Scientist: The target is an HPF/RaiA family ribosome-associated protein from Gammaproteobacteria: MMKIDIQYSIGGLGHTSEADIERRLILALSKVEPHISSIIFIISQIEKNDGHLYQHCSLTISLNRIPDILIEETQKGLNSAINRVIQKATRIISRKILLGKGEGL

The starting nanobody, numbered sequentially along its chain, is: QVQLVESGGGLVQPGGSLRLSCAASGSISSFHLVGWYRQAPGEQRESVASMFSTGLTGYADSVKGRFTISRDNAKNTVALQMNSLKPEDTAVYYCHALAIRSGRADRYWGQGTQVTVSS

A model of the two together, with the target as the first chain:
């Protein structure tokens, strides 16, 4: 079972709960779960040079016998940032597991 | 084993400025997130400013436009420039860093520095 650590720095989660984020991560990554040892998810409001506020998600995934993966997304909405960072994670992990098996001679 | 040491706190009049500095025993570029928290008496500790290793920064609404977080790689420090200080900014300010190592999030805190804004 993968360990999930959710952190937030600037701003809150609004209507989104840690339990909801954890559930979405578990569901999205269920097919590759045996390869994952831990997930660290950091959420913070940031300000870009345009003076507007954005939600930033940083997702670090520790894989068994494969280097850690860092995925980041910045969107105006928190839900959009979470969705996009999860989408990137599923693509990258699937590709990296395949490459890791080929490189693990 | 990482140590964070704050400096620059003190007593200042409303409208004044202070610059907090946080010296790290490890390279600040190795931290995923660095930042400043504050805690006033009877209140919960709150995040004031943060900076990701990528340079992305965020500020609490109460300090936005008045406080600036910065990083000095040559001095291995993180700073908080606090301008237009108000009595409600009175708190103990803590340097914070988050490092991700071997699948773990390790958090480090300084001992805190007092900022008092009073006429």
């Amino acid at each position: 079972m993968m360990k999930i650590d959710i952190q937030y720095s600037i701003g809150g989660l609004g209507h989104t709960s840690e339990a909801d984020i954890e559930r979405r991560l578990i569901l999205a990554l269920s097919k590759v779960e045996p390869h994952i040892s831990s997930i660290i998810f950091i959420i913070s409001q940031i300000e870009k040079n345009d003076g507007h506020l954005y939600q930033h998600c940083s997702l670090t995934i520790s894989l068994n016998r494969i280097p850690d993966i860092l995925i980041e997304e910045t969107q105006k909405g928190l839900n959009s940032a979470i969705n996009r960072v999860i989408q990137k994670a599923t693509r990258i992990i699937s590709r990296k597991i395949l490459l890791g098996k080929g490189e693990g001679l | 084993q990482v140590q964070l040491v704050e400096s620059g706190g003190g007593l200042v009049q409303p409208g004044g400025s202070l610059r907090l500095s946080c010296a790290a025993s490890g390279s600040i570029s190795s931290f995923h997130l660095v930042g400043w928290y504050r805690q006033a008496p009877g209140e919960q500790r709150e995040s004031v400013a943060s900076m990701f290793s990528t340079g992305l920064t965020g500020y609490a609404d109460s300090v936005k436009g008045r406080f600036t977080i910065s990083r000095d790689n040559a001095k291995n420090t993180v700073a908080l420039q606090m301008n237009s200080l108000k009595p409600e900014d009175t708190a103990v300010y803590y340097c914070h860093a988050l490092a991700i190592r071997s699948g773990r999030a390790d958090r480090y805190w300084g001992q805190g520095t007092q900022v008092t804004v009073s006429s």

Colleague: Every outcome here is a prediction drawn from computed structures of the pair, with nothing measured.

Scientist: The first round combines H32L in CDR1 with T54W in CDR2. Where does it land relative to the starting design?

Colleague: Far below it, by prediction. The binder's H32 rests against target I42 and L70 and hydrogen-bonds to target S58, while its T54 grazes target E72. The variant has no reliable placement. Leucine cannot make that bond, and tryptophan may crowd the interface, so either could be responsible.

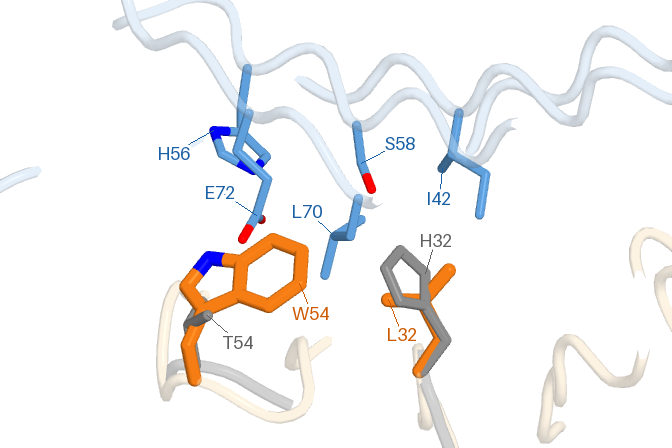
H32L and T54W are overlaid on the earlier pose near target I42, S58, L70 and E72, with old side chains gray, new ones orange and target residues blue. Only one of the repeated predictions is pictured each time, with dashes for its possible hydrogen bonds; the text counts only contacts that most of the models share.

Scientist: Would F52H with Y59F, both in CDR2, be predicted to bind more weakly or more strongly?

Colleague: Much more weakly, by prediction. Binder F52 lies against target I42, S44 and H56, whereas Y59 only skims target I10, Q45 and E47. The modelled docking becomes uncertain. I suspect the smaller, more polar histidine covers that patch poorly.

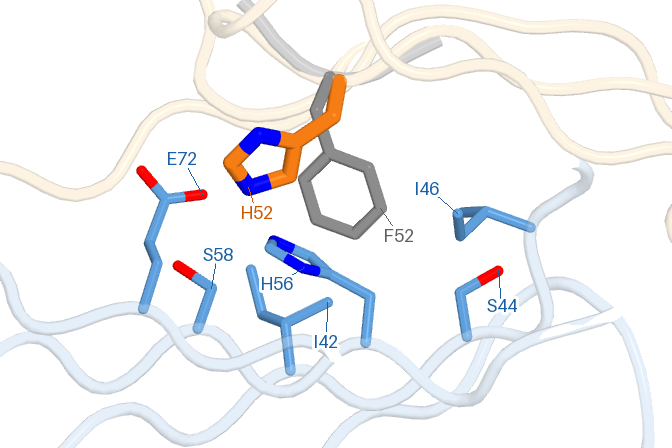
F52H is overlaid on the earlier pose beside target I42, S44 and H56.

Scientist: Do F52V and T54K make a better or a worse binder?

Colleague: A far worse one, computationally, with no dependable pose. Valine is hydrophobic but may be too short to span target I42, S44 and H56. The lysine could in principle pair with target E72, but there is no sign of a rescue.

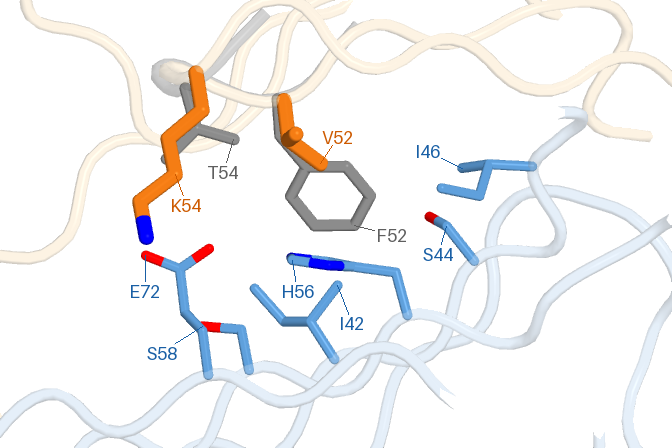
F52V and T54K are shown with target I42, S44, H56 and E72.

Scientist: Should L56G with G58A, in CDR2, be avoided?

Colleague: Yes, predicted binding drops sharply. Binder L56 nestles against target I46 and H56, and binder G58 brushes target I10, Q45 and I46. The variant finds no convincing fit. Glycine at 56 removes a side chain and loosens the backbone, while alanine may need room that position 58 lacks.

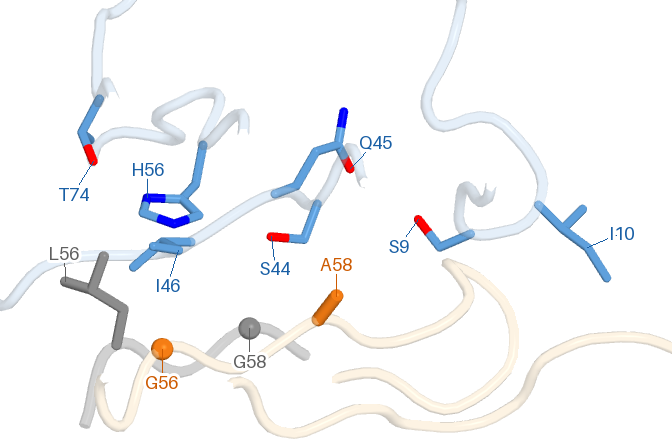
L56G and G58A appear with target I10, Q45, I46 and H56.

Scientist: True or false: I100A with R107Y, in CDR3, is predicted to bind less tightly.

Colleague: True, much less tightly in the prediction. Binder I100 covers target I40 and T60, but alanine only just reaches I40. Binder R107 forms a salt bridge with target D5, and both hydrogen-bonds to and leans on target Q7. Tyrosine keeps the Q7 contacts and trades the salt bridge for a hydrogen bond. The lost hydrophobic cover is a plausible cause, though neither swap is isolated.

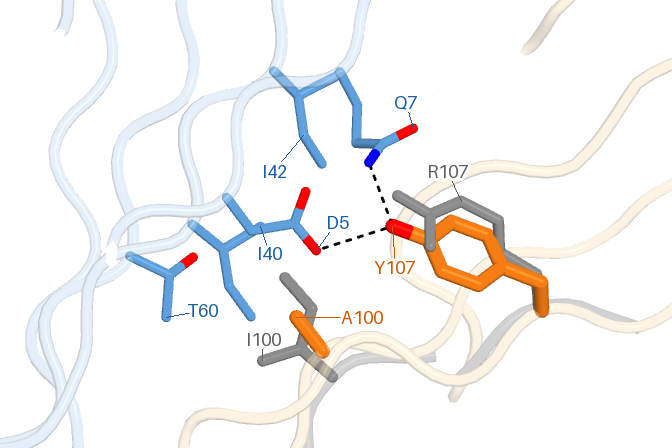
I100A and R107Y are shown with target D5, Q7, I40 and T60.

Scientist: Might L56Y, with A105G in CDR3, be expected to bind more poorly?

Colleague: Yes, far poorer binding is expected, and the placement is unclear. Tyrosine may be too large where leucine meets target I46 and H56. Glycine also removes the methyl group that binder A105 sets against target I40.

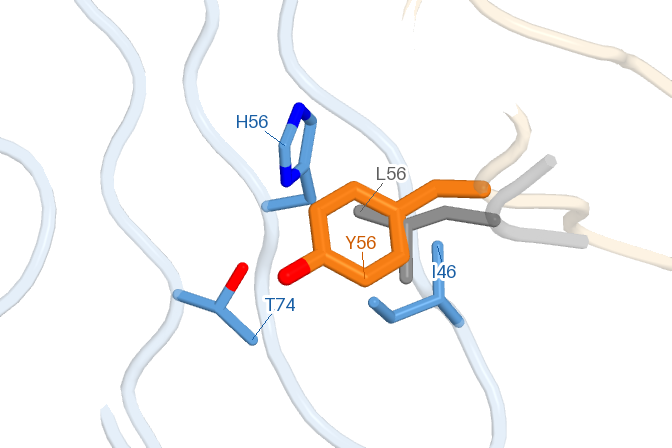
L56Y is shown with target I46, H56 and T74.

Scientist: Where does S50H in CDR2, together with R107Q, land?

Colleague: Far below the start in predicted binding, which leaves that the best design so far. Binder S50 hydrogen-bonds to target S9, and a ring may not fit in its place. Glutamine gives up the charge that pairs with target D5. Without a trustworthy pose, the causes remain guesses.

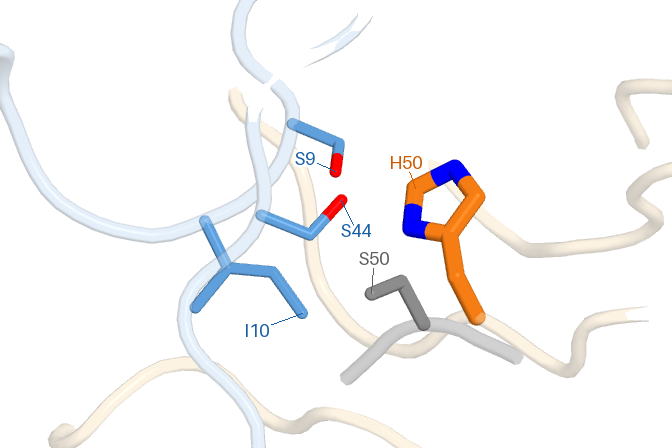
S50H is shown with target S9, I10 and S44.

Scientist: Would T54S, plus S102R in CDR3, be expected to bind more weakly or more strongly?

Colleague: More strongly, as modelled, so both swaps carry forward. Binder position 54 loses its faint touch on target E72. Position 102, previously without a steady partner, now brushes target S62 and D68, while framework S47 loses its hydrogen bond and packing with target S9. Arginine near an aspartate could be favorable, but these contacts hardly explain the gain.

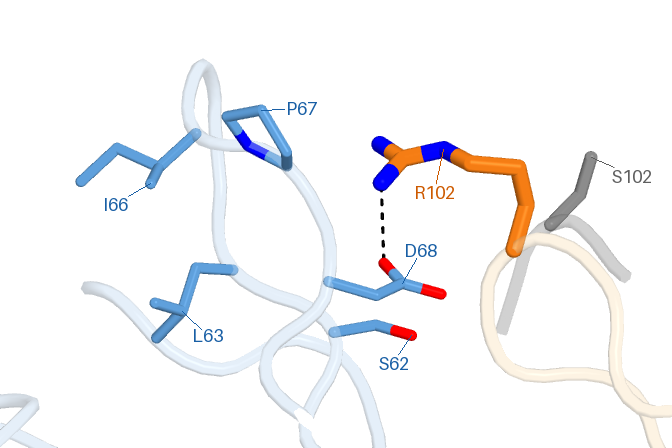
S102R is shown with target S62 and D68.

Scientist: Do L33M in CDR1 and Y59V make that design better or worse?

Colleague: Neither; predicted binding stays comparable, and they are not kept. Methionine settles against target S9, which leucine only grazes. Valine still skims target I10 and Q45 but no longer E47. Binder S47 and D61 gain hydrogen bonds to target S9 and Q45, respectively, while the backbone of binder G103 loses one to target S62. The changes may offset each other.

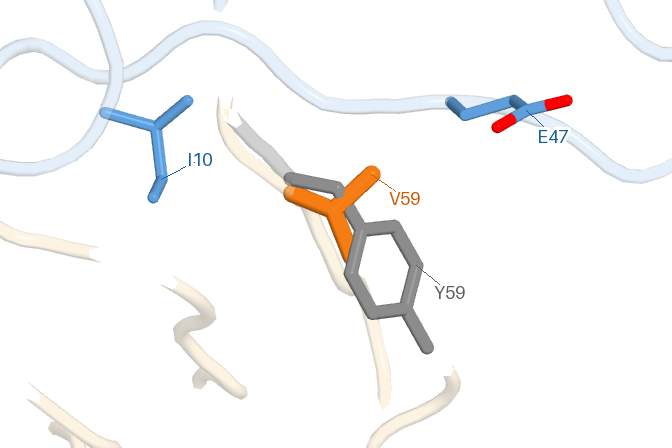
Y59V is shown with target I10 and E47.

Scientist: Should G58S, with L98M in CDR3, be avoided?

Colleague: Yes, computed binding falls steeply and no clear pose emerges. Binder G58 lies lightly along target I10 and Q45 through E47, and binder L98 presses on target I42. As with alanine, a side chain at 58 may intrude, although flexible methionine could also fit I42 less well.

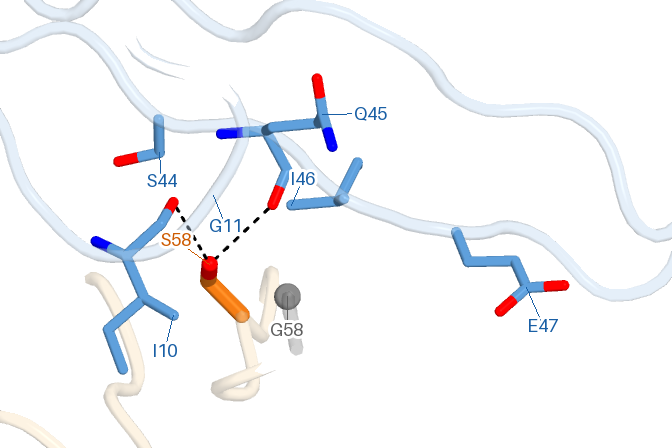
G58S is shown with target I10, Q45, I46 and E47.

Scientist: True or false: L33G with L56F is predicted to bind less tightly than the best design so far.

Colleague: True, and by a wide predicted margin, with the docking unresolved. Like tyrosine, phenylalanine may be too bulky against target I46 and H56. Binder L33 makes only slight contact with target S9, but glycine there could unsettle CDR1.

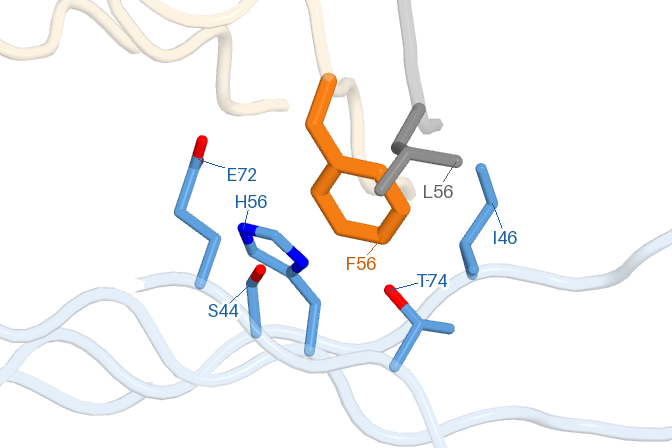
L56F is shown with target I46, H56 and E72.

Scientist: Might S53R in CDR2, with R107K, be expected to bind more poorly?

Colleague: No, it is expected to bind better, and both swaps stay. Neither residue at binder position 53 has a steady partner. By now R107 only hydrogen-bonds to target Q7, and lysine rests against Q7 instead. Binder S47 regains its contacts with target S9, and S50 moves its hydrogen bond from S9 to target S44. Binder H32 loses its contacts with target I42 and S58. This reshuffling offers no clear reason for the gain.

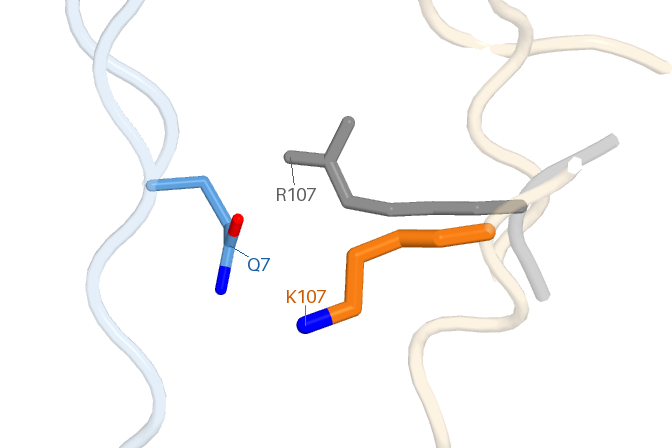
R107K is shown with target Q7.

Scientist: Where does L56P with K107S land?

Colleague: Above the best design so far in the prediction, so it takes over. Proline retains leucine's packing on target I46 and H56, while serine gives up target Q7. Binder S54 gains a hydrogen bond to target E72, framework K64 meets target L53, and binder F52 exchanges contact with target I46 for S58. Compact, rigid proline may hold CDR2 in a useful shape, though the credit belongs to the pair.

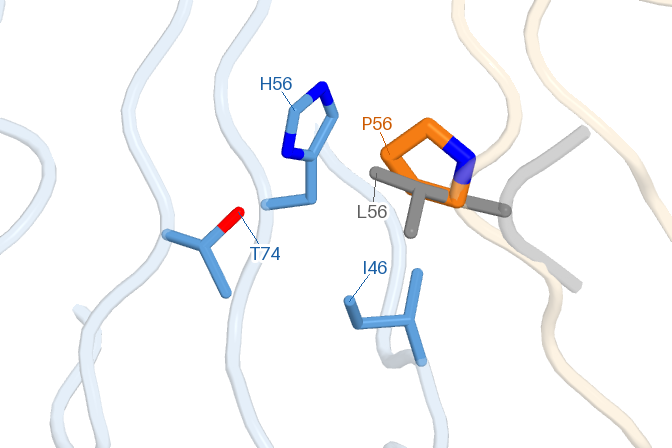
L56P is shown with target I46 and H56.

Scientist: Would S50W with I100V be predicted to bind more weakly or more strongly?

Colleague: Far more weakly, the prediction says, with no credible placement. Tryptophan removes the serine that bonds to target S44 and, like histidine, probably crowds the site. Valine may also cover target I40 and T60 less fully than isoleucine.

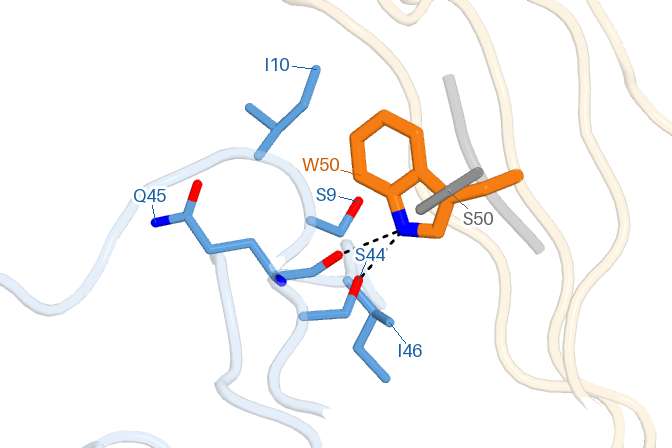
S50W is shown with target S9, I10 and S44.

Scientist: Do I100E and A105D make a better or a worse binder?

Colleague: A much worse one, as modelled, and its position is uncertain. Both original side chains sit against target I40, and I100 also against T60. Burying acidic groups on that largely nonpolar surface is probably costly, and nearby target D5 and D68 might repel them.

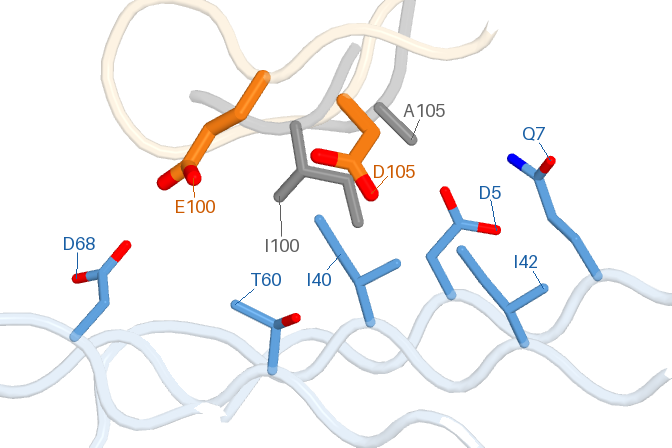
I100E and A105D are overlaid on the earlier pose near target D5, I40, T60 and D68.

Scientist: Should F52W with R102H be avoided?

Colleague: Not necessarily; it is predicted to be neutral, though it is not kept. Tryptophan retains target I42, S44 and H56, and trades S58 for I43 and C57. Histidine grazes target S62 and D68, where arginine now grazes only S62. Binder I100 gains target I42, while K64 loses target L53. Position 52 seems to accept a larger aromatic ring.

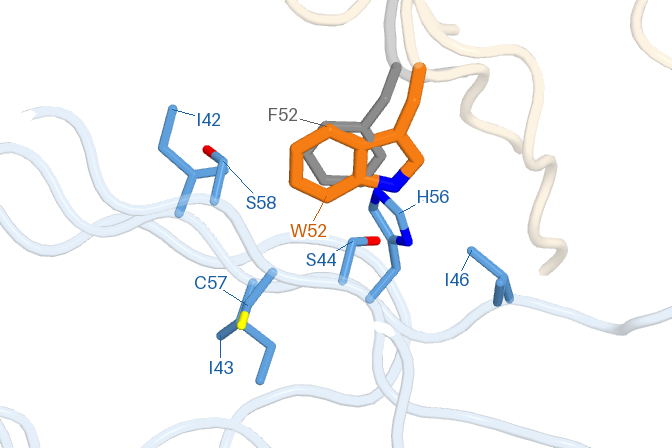
F52W is shown with target I42, I43, S44, H56, C57 and S58.

Scientist: Which design comes out best overall?

Colleague: The one carrying S53R, T54S, L56P, S102R and R107S. It is predicted to bind far better than the start, with a confidently modelled interface: QVQLVESGGGLVQPGGSLRLSCAASGSISSFHLVGWYRQAPGEQRESVASMFRSGPTGYADSVKGRFTISRDNAKNTVALQMNSLKPEDTAVYYCHALAIRRGRADSYWGQGTQVTVSS

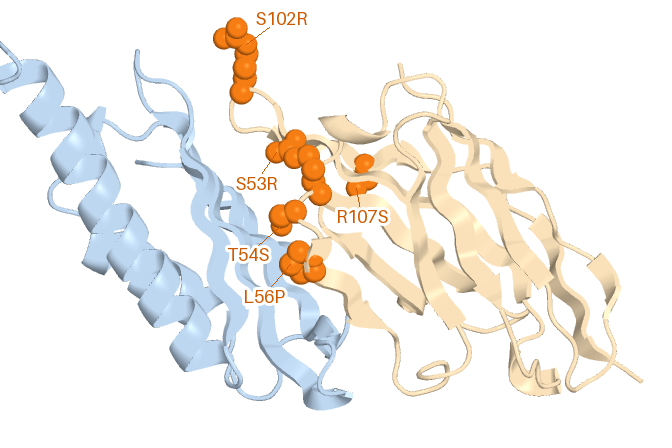
The whole final complex shows the target in pale blue, the binder in pale orange and side chains that differ from the start as orange spheres.

Scientist: What does this target want from a binder?

Colleague: The predictions favor nonpolar cover across its strands. That means a large aromatic at binder position 52 over target I42, S44 and H56, and proline or leucine at 56 against target I46 and H56. In CDR3, L98 meets target I42, while I100 and A105 cover target I40.

Hydrogen bonds surround that patch, from binder to target: H32 to S58, S47 to S9, S50 to S44 and S54 to E72. The binder's backbone adds bonds from T57 to E47 and from G103 to S38 and S62. The starting salt bridge from position 107 appears dispensable.

Since every swap comes paired, the cautions are inferences. The predictions argue against bulk at binder position 50, histidine or valine at 52, glycine or aromatics at 56, replacing glycine at 58, shortening I100, and placing acidic side chains over target I40.